Side-chain edits in a minibinder against a Cohaesibacter DUF1476 protein

The target was a DUF1476 domain-containing protein from Cohaesibacter.

Target sequence: MTTFDNREFGYEAKFAHDQEVIFRATARRNKLIAHWAADKLGFIEEEAGKYADLMIRNSLKVSDDDDVVHRILEDFRNHGMPWSEHRIRQKLSHFMSIALGEVTASA

Starting binder sequence: MTLKERLSMLATLMRAVSIALASPKYSKAEKRELDKAWDRAEATYKNVDIVERAGGTSGSPGGRVVSKQADDAINFAVAKILALL

In silico complex, binder last:
């Protein structure tokens, strides 16, 4: 019977779409937090761009939110800014909310 | 970076490439570049896996060769994904 086939096809298309949206939102989120971290560390202009670019590139190689958080924590610690993991995760969640809004809407 | 870490990064990037390849948002030209990234990553994954299973490390002679191949394939995949964003 074709009913299950049509449902499975529709489910797979929706799942692929949801995956693509999450992929783009995650990439945007990581771009936002990387630039935020660069600013907090006092980087400006070219140096800020290089820091953010490195963070973004690393985030594509390690698809793990813990890795993004850990890298920022370490950089902050090395700059005398001992933020808690909780505070960094709150920033990550904040930027994810912004990123999801941007990739799902034109506003 | 260890050979196992390189295998993990290659797998992560292949997963990201497959998600992008399945998307209707990207052009044929962009998908051709993603196909190249996939092929290089897969071939390199196999080479690194063979060396790693044989007891090689990133510092061994064979490990150094496959490590460079893996790093090149990783950087290529990253560049192609970034071009889509």
């Amino acid at each position: 019977m074709t009913t299950f086939d049509n449902r499975e096809f529709g489910y797979e298309a929706k799942f692929a779409h949801d995956q693509e949206v999450i992929f783009r939102a995650t990439a945007r989120r990581n771009k936002l937090i990387a630039h935020w971290a660069a600013d907090k560390l006092g980087f400006i202009e070219e140096e800020a761009g290089k820091y953010a670019d490195l963070m973004i590139r690393n985030s594509l190689k390690v698809s793990d939110d813990d890795d993004v958080v850990h890298r920022i924590l370490e950089d902050f610690r090395n700059h005398g800014m001992p933020w808690s993991e909780h505070r960094i995760r709150q920033k990550l969640s904040h930027f994810m909310s912004i990123a999801l809004g941007e990739v799902t809407a034109s506003a | 970076m260890t050979l196992k870490e390189r295998l993990s990064m290659l797998a992560t990037l292949m997963r990201a490439v497959s998600i992008a390849l399945a998307s209707p948002k990207y052009s044929k030209a962009e998908k051709r570049e993603l196909d190249k990234a996939w092929d290089r990553a897969e071939a390199t994954y196999k080479n690194v896996d063979i060396v790693e299973r044989a007891g090689g490390t990133s510092g061994s002679p064979g490990g150094r060769v496959v490590s460079k191949q893996a790093d090149d394939a990783i950087n290529f995949a990253v560049a192609k994904i970034l071009a889509l964003l």

Nothing here was measured experimentally; all structures and binding effects were computational predictions.

Trial 1 changed leucine 82 to glycine in the binder's third helix, and predicted affinity was lower than for the starting design. Leu82 had rested against target Arg57 and Leu60, whereas the variant could not be placed on the target with confidence. Glycine offers no side chain to cover that surface and also tends to loosen helices, so either effect may have contributed. The starting design remained the incumbent, the best design so far and the basis for the next edit.

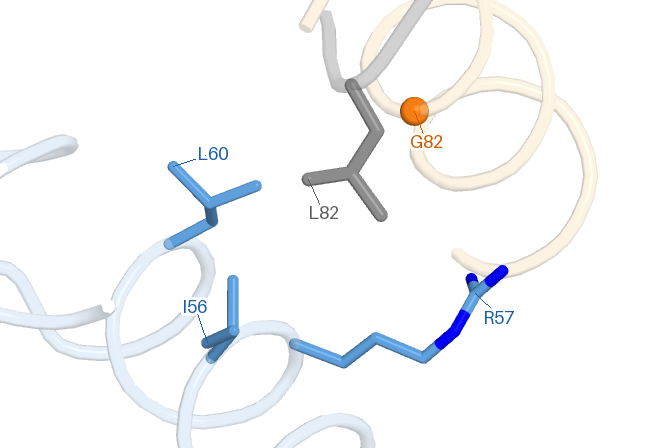
Leucine 82 to glycine laid onto the earlier pose, with the old side chain in gray, the new residue in orange and target Ile56, Arg57 and Leu60 in blue. Here and below, any dashes link polar atoms that lie close in one sampled model; a bond that most other predictions lack is treated as absent in the text.

In trial 2, leucine 13 to tyrosine in the binder's first helix gave a much lower predicted affinity. Leu13 had made a hydrophobic contact with target Leu60, and no reliable binding arrangement emerged with tyrosine. The larger, rigid ring probably did not fit the space that leucine had filled, and the edit was dropped.

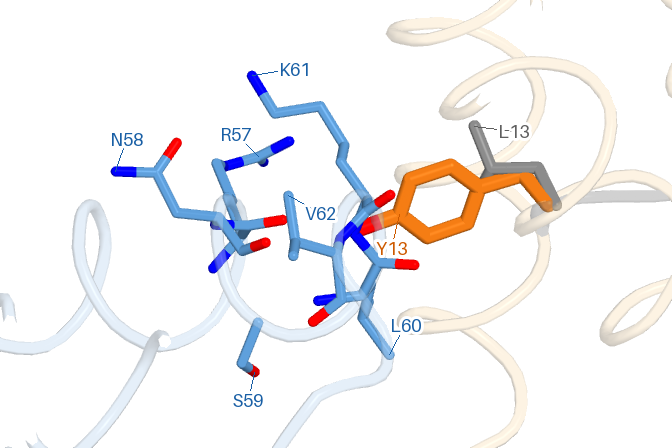
Leucine 13 to tyrosine, overlaid on the earlier pose beside target residues Arg57 through Val62.

Trial 3 took methionine 9 to aspartate, also in the first helix, and predicted affinity came out far lower. Met9 had lain against target Lys61, but the variant's position on the target was uncertain. An acid beside a lysine can look attractive, yet much of lysine is a hydrocarbon stem, which methionine was likely better able to cover than a short, charged aspartate. Met9 stayed.

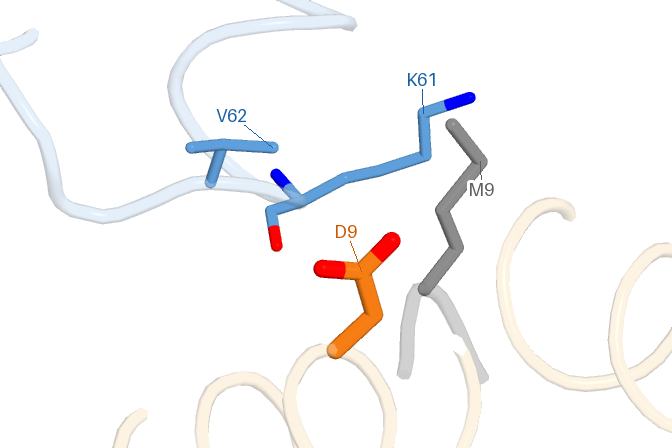
Methionine 9 to aspartate, with target Lys61 and Val62.

With valine 78 to glutamine in trial 4, predicted affinity was much lower than the incumbent's. From the third helix, Val78 had touched target Arg57, Leu60 and Lys61. The glutamine variant yielded no dependable complex to inspect. A plausible reading was that this spot suited a compact nonpolar group, and that a longer side chain with an amide needing hydrogen-bond partners was hard to accommodate. Valine was retained.

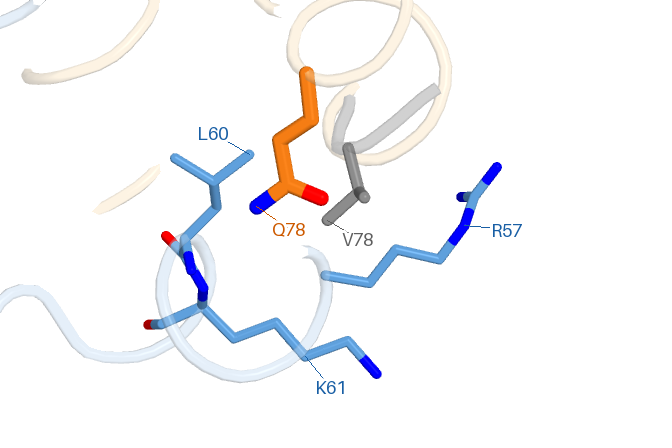
Valine 78 to glutamine, with target Arg57, Leu60 and Lys61.

Trial 5 changed threonine 12 to methionine in the first helix, which left predicted affinity far lower. Thr12 had sat against Ser63 in a target loop, a pairing of small polar residues. The methionine's contacts could not be trusted because the placement of the whole binder was in doubt, but its extra length may have crowded the loop. The incumbent was unchanged.

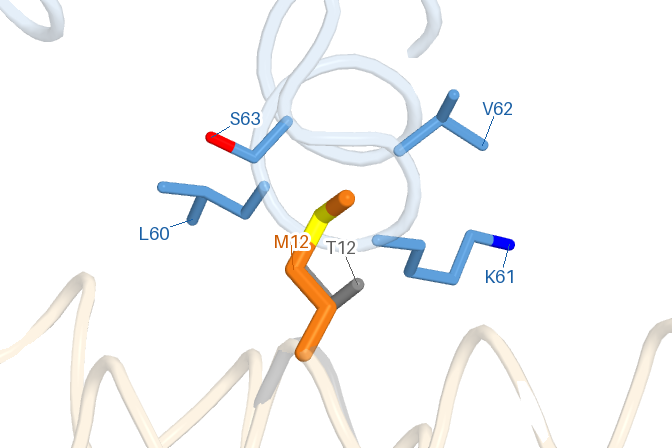
Threonine 12 to methionine on the earlier pose, near target Leu60, Lys61, Val62 and Ser63.

The edit in trial 6 was leucine 13 to glutamine, and it too produced a much lower predicted affinity. Where Leu13 had met target Leu60, there was now no well-defined interface. Glutamine is closer to leucine in size than tyrosine is, so bulk alone seemed unlikely to explain both results. Together they suggested a need for leucine's shape as well as its wholly nonpolar character, and Leu13 was kept.

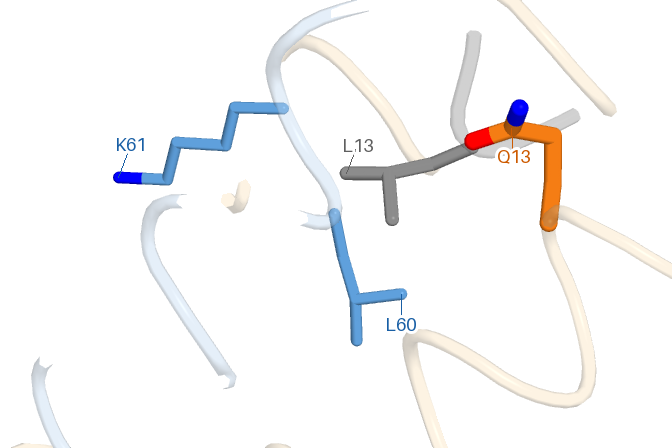
Leucine 13 to glutamine, with target Leu60 and Lys61.

Trial 7 changed leucine 85 to methionine at the binder's C-terminus. Predicted affinity was far lower. Leu85, just beyond the third helix, had leaned on target Ala27, while the variant had no convincing bound position. Both side chains are hydrophobic, so the lost branching or added flexibility may have mattered, although this contact did not readily explain so large an effect. The edit was discarded.

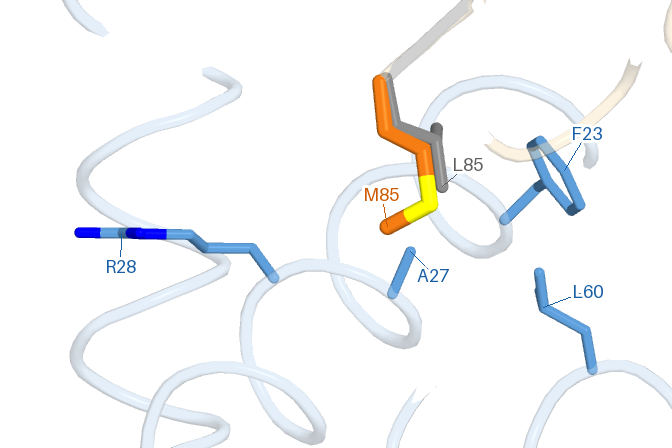
Leucine 85 to methionine, superimposed on the earlier pose with target Phe23, Ala27, Arg28 and Leu60.

In trial 8, alanine 79 to aspartate in the third helix gave a much higher predicted affinity. Ala79 had made no consistent contact with the target, but Asp79 formed a salt bridge with target Arg57. The neighboring binder residues Val78 and Leu82 had already lain against that arginine without offering it a countercharge. The gain probably came from supplying one at a previously unused position, with no hydrophobic anchor replaced. This variant became the incumbent.

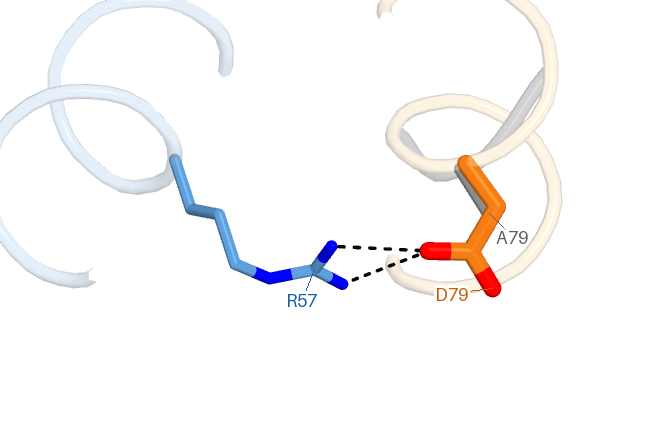
Alanine 79 to aspartate, with target Arg57.

Trial 9 changed lysine 25 to glutamate in the loop after the binder's first helix, and predicted affinity was far lower than for the new incumbent. Lys25 had touched target Arg24, putting like charges close together, so reversing the charge might have seemed helpful. Instead, the variant could not be reliably positioned. Target Glu20 was also nearby, and repulsion from it may have outweighed any attraction to Arg24. The edit was not carried forward.

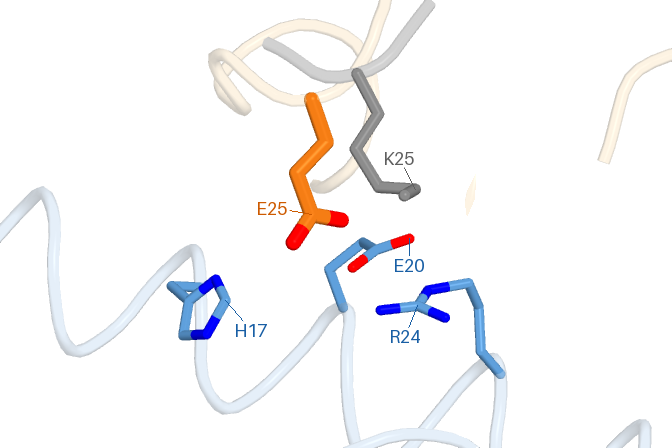
Lysine 25 to glutamate, laid onto the earlier pose near target His17, Glu20 and Arg24.

Trial 10 changed lysine 25 to arginine, and predicted affinity was higher. Like the lysine, Arg25 lay against target Arg24 despite their shared charge, but it also formed a salt bridge with target Glu20. Arginine's longer reach and broad guanidinium group likely let it engage a carboxylate that lysine had not. The incumbent now carried both Arg25 and Asp79.

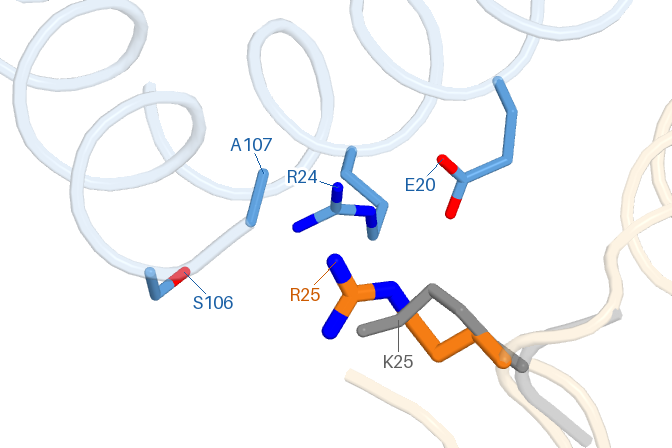
Lysine 25 to arginine, with target Glu20, Arg24, Ser106 and Ala107.

Arginine 25 to aspartate, the edit in trial 11, made predicted affinity much lower. It removed the side chain that had bridged to target Glu20 and touched Arg24, and no trustworthy complex resulted. Both acids had now fared poorly here, which suggested that Glu20, more than Arg24, set the charge preference of this position. Arg25 remained.

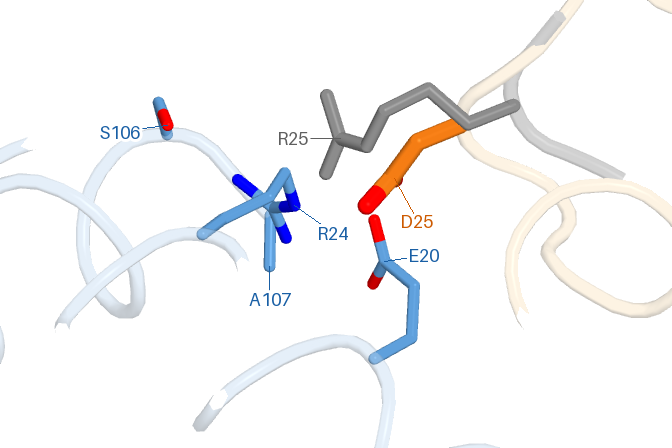
Arginine 25 to aspartate on the earlier pose, with target Glu20, Arg24, Ser106 and Ala107.

Trial 12 took the binder's isoleucine 19 to glycine in the first helix, with a far lower predicted affinity as the result. Ile19 had nestled against target Gln19, Glu20 and Phe23, whereas Gly19 only grazed Glu20. The binder also shifted on the target, and its Thr12 lost contact with target Ser63. The isoleucine's bulk therefore appeared to help seat the helix as a whole, and the incumbent kept it.

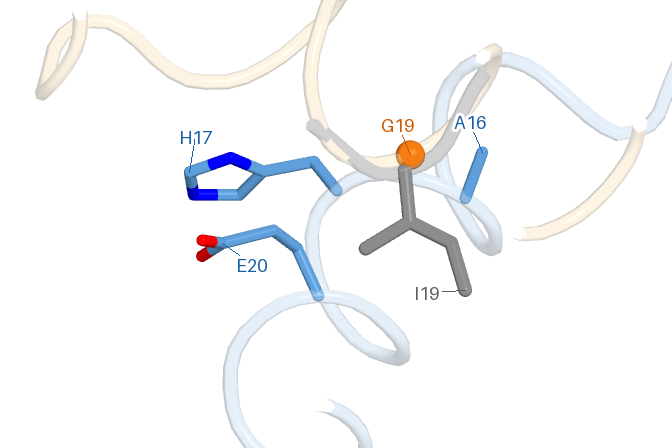
Isoleucine 19 to glycine, with the old binder laid onto the new pose beside target Ala16, His17 and Glu20.

Trial 13 repeated methionine 9 to aspartate, now in the binder carrying Arg25 and Asp79. Predicted affinity was lower than the incumbent's. Asp9 still touched target Lys61, as methionine had, but formed no salt bridge, and binder Thr12 traded its contact with target Ser63 for one with Val62. The penalty was milder than in trial 3, perhaps because the two retained edits together steadied the complex. In both settings the long nonpolar side chain was favored, so Met9 stayed.

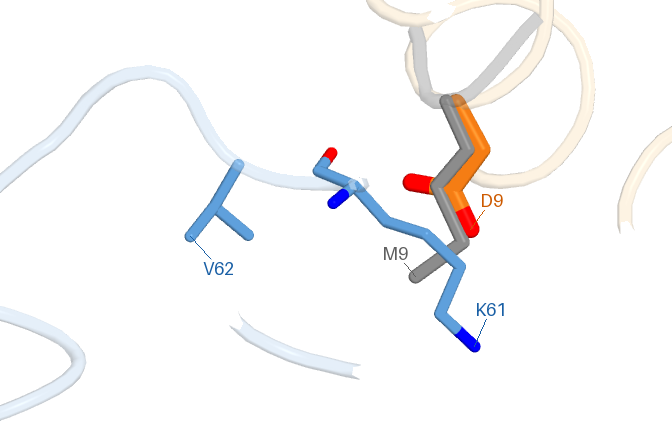
Methionine 9 to aspartate, shown beside target Lys61 and Val62.

In trial 14, tyrosine 26 to alanine in the binder's loop left predicted affinity about the same. Tyr26 had hydrogen-bonded to target Glu20, while Ala26 had no lasting contact with the target. Binder Arg25 also lost its salt bridge to Glu20, but binder Ser23 gained a hydrogen bond to that residue. The new bond may have offset the losses, suggesting that the loop had more than one way to engage Glu20. With no clear gain, the incumbent stood.

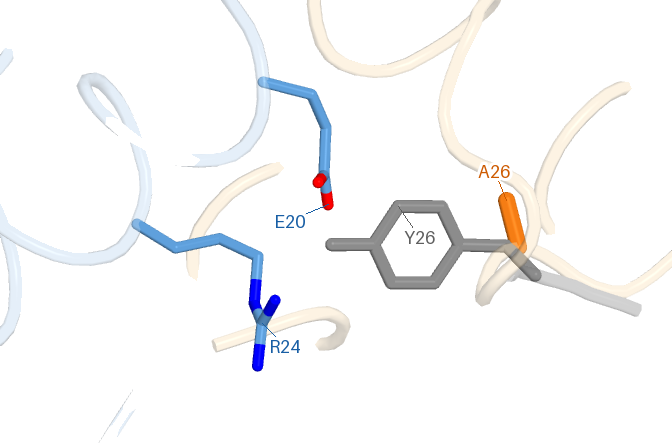
Tyrosine 26 to alanine, with target Glu20 and Arg24.

Trial 15 changed isoleucine 74 to tryptophan in the third helix, and predicted affinity turned out much lower. Ile74 had rested on target Lys61, and the variant's binding mode was unresolved. Binder Met9 and Val78 also gathered around that lysine, so there was probably too little room for an indole ring. The edit was set aside.

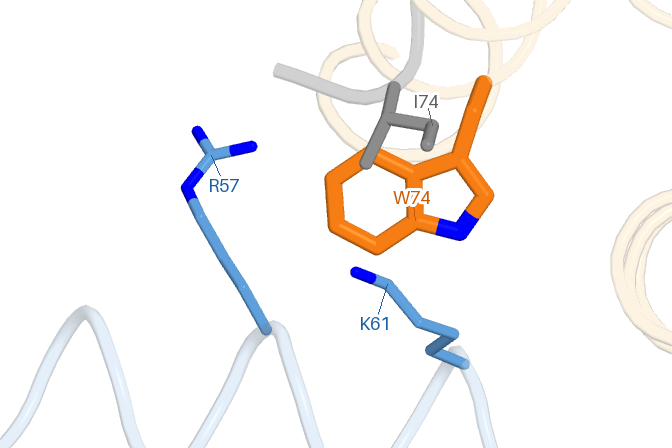
Isoleucine 74 to tryptophan, with target Arg57 and Lys61.

With leucine 85 to isoleucine in trial 16, predicted affinity was essentially unchanged. The terminal Ile85 preserved the contact with target Ala27 and added a backbone hydrogen bond to target Lys31, which brought no evident benefit. Set beside the methionine result, this suggested that the position accepted branched aliphatic side chains more readily than an unbranched, flexible one. The incumbent retained Leu85.

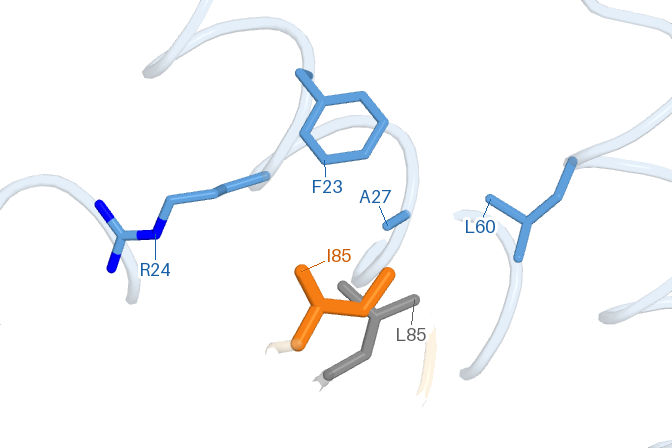
Leucine 85 to isoleucine, with target Phe23, Arg24, Ala27 and Leu60.

The best design overall was the one from trial 10, combining alanine 79 to aspartate with lysine 25 to arginine. Its predicted affinity was much higher than the starting design's, and its interface was modelled with confidence.

Best binder sequence: MTLKERLSMLATLMRAVSIALASPRYSKAEKRELDKAWDRAEATYKNVDIVERAGGTSGSPGGRVVSKQADDAINFAVDKILALL

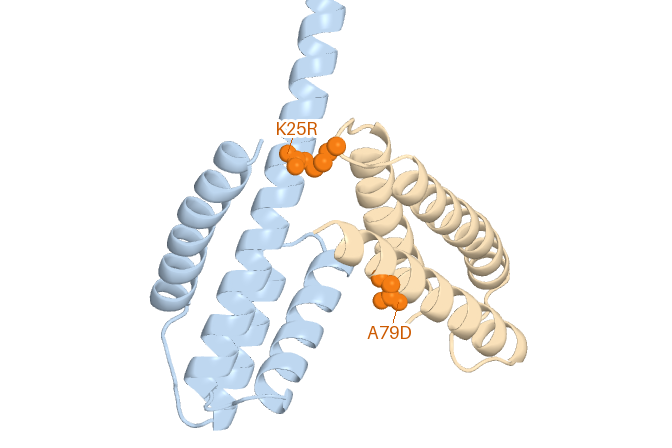
The whole final complex, with the target in pale blue, the binder in pale orange and the edited side chains Arg25 and Asp79 as orange spheres.

Against this target, the predictions favored closely fitted nonpolar side chains along the binder's first and third helices. Binder Leu13, Ile81 and Leu82 covered target Leu60, and binder Ala16, Ile19 and Ile81 met target Phe23, although positions 16 and 81 were never varied. Binder Met9, Ile74 and Val78 surrounded target Lys61. A small threonine at position 12 suited the target loop at Ser63, and either leucine or isoleucine at position 85 suited target Ala27.

Around that packing, the predictions favored aspartate at binder position 79 to pair with target Arg57, and a positive residue at position 25, preferably arginine, to face target Glu20. Binder Tyr26 could give way to alanine at no clear cost. They disfavored acids at positions 9 and 25, glycine at 19 and 82, glutamine at 13 and 78, methionine at 12 and 85, and large aromatic rings at 13 and 74.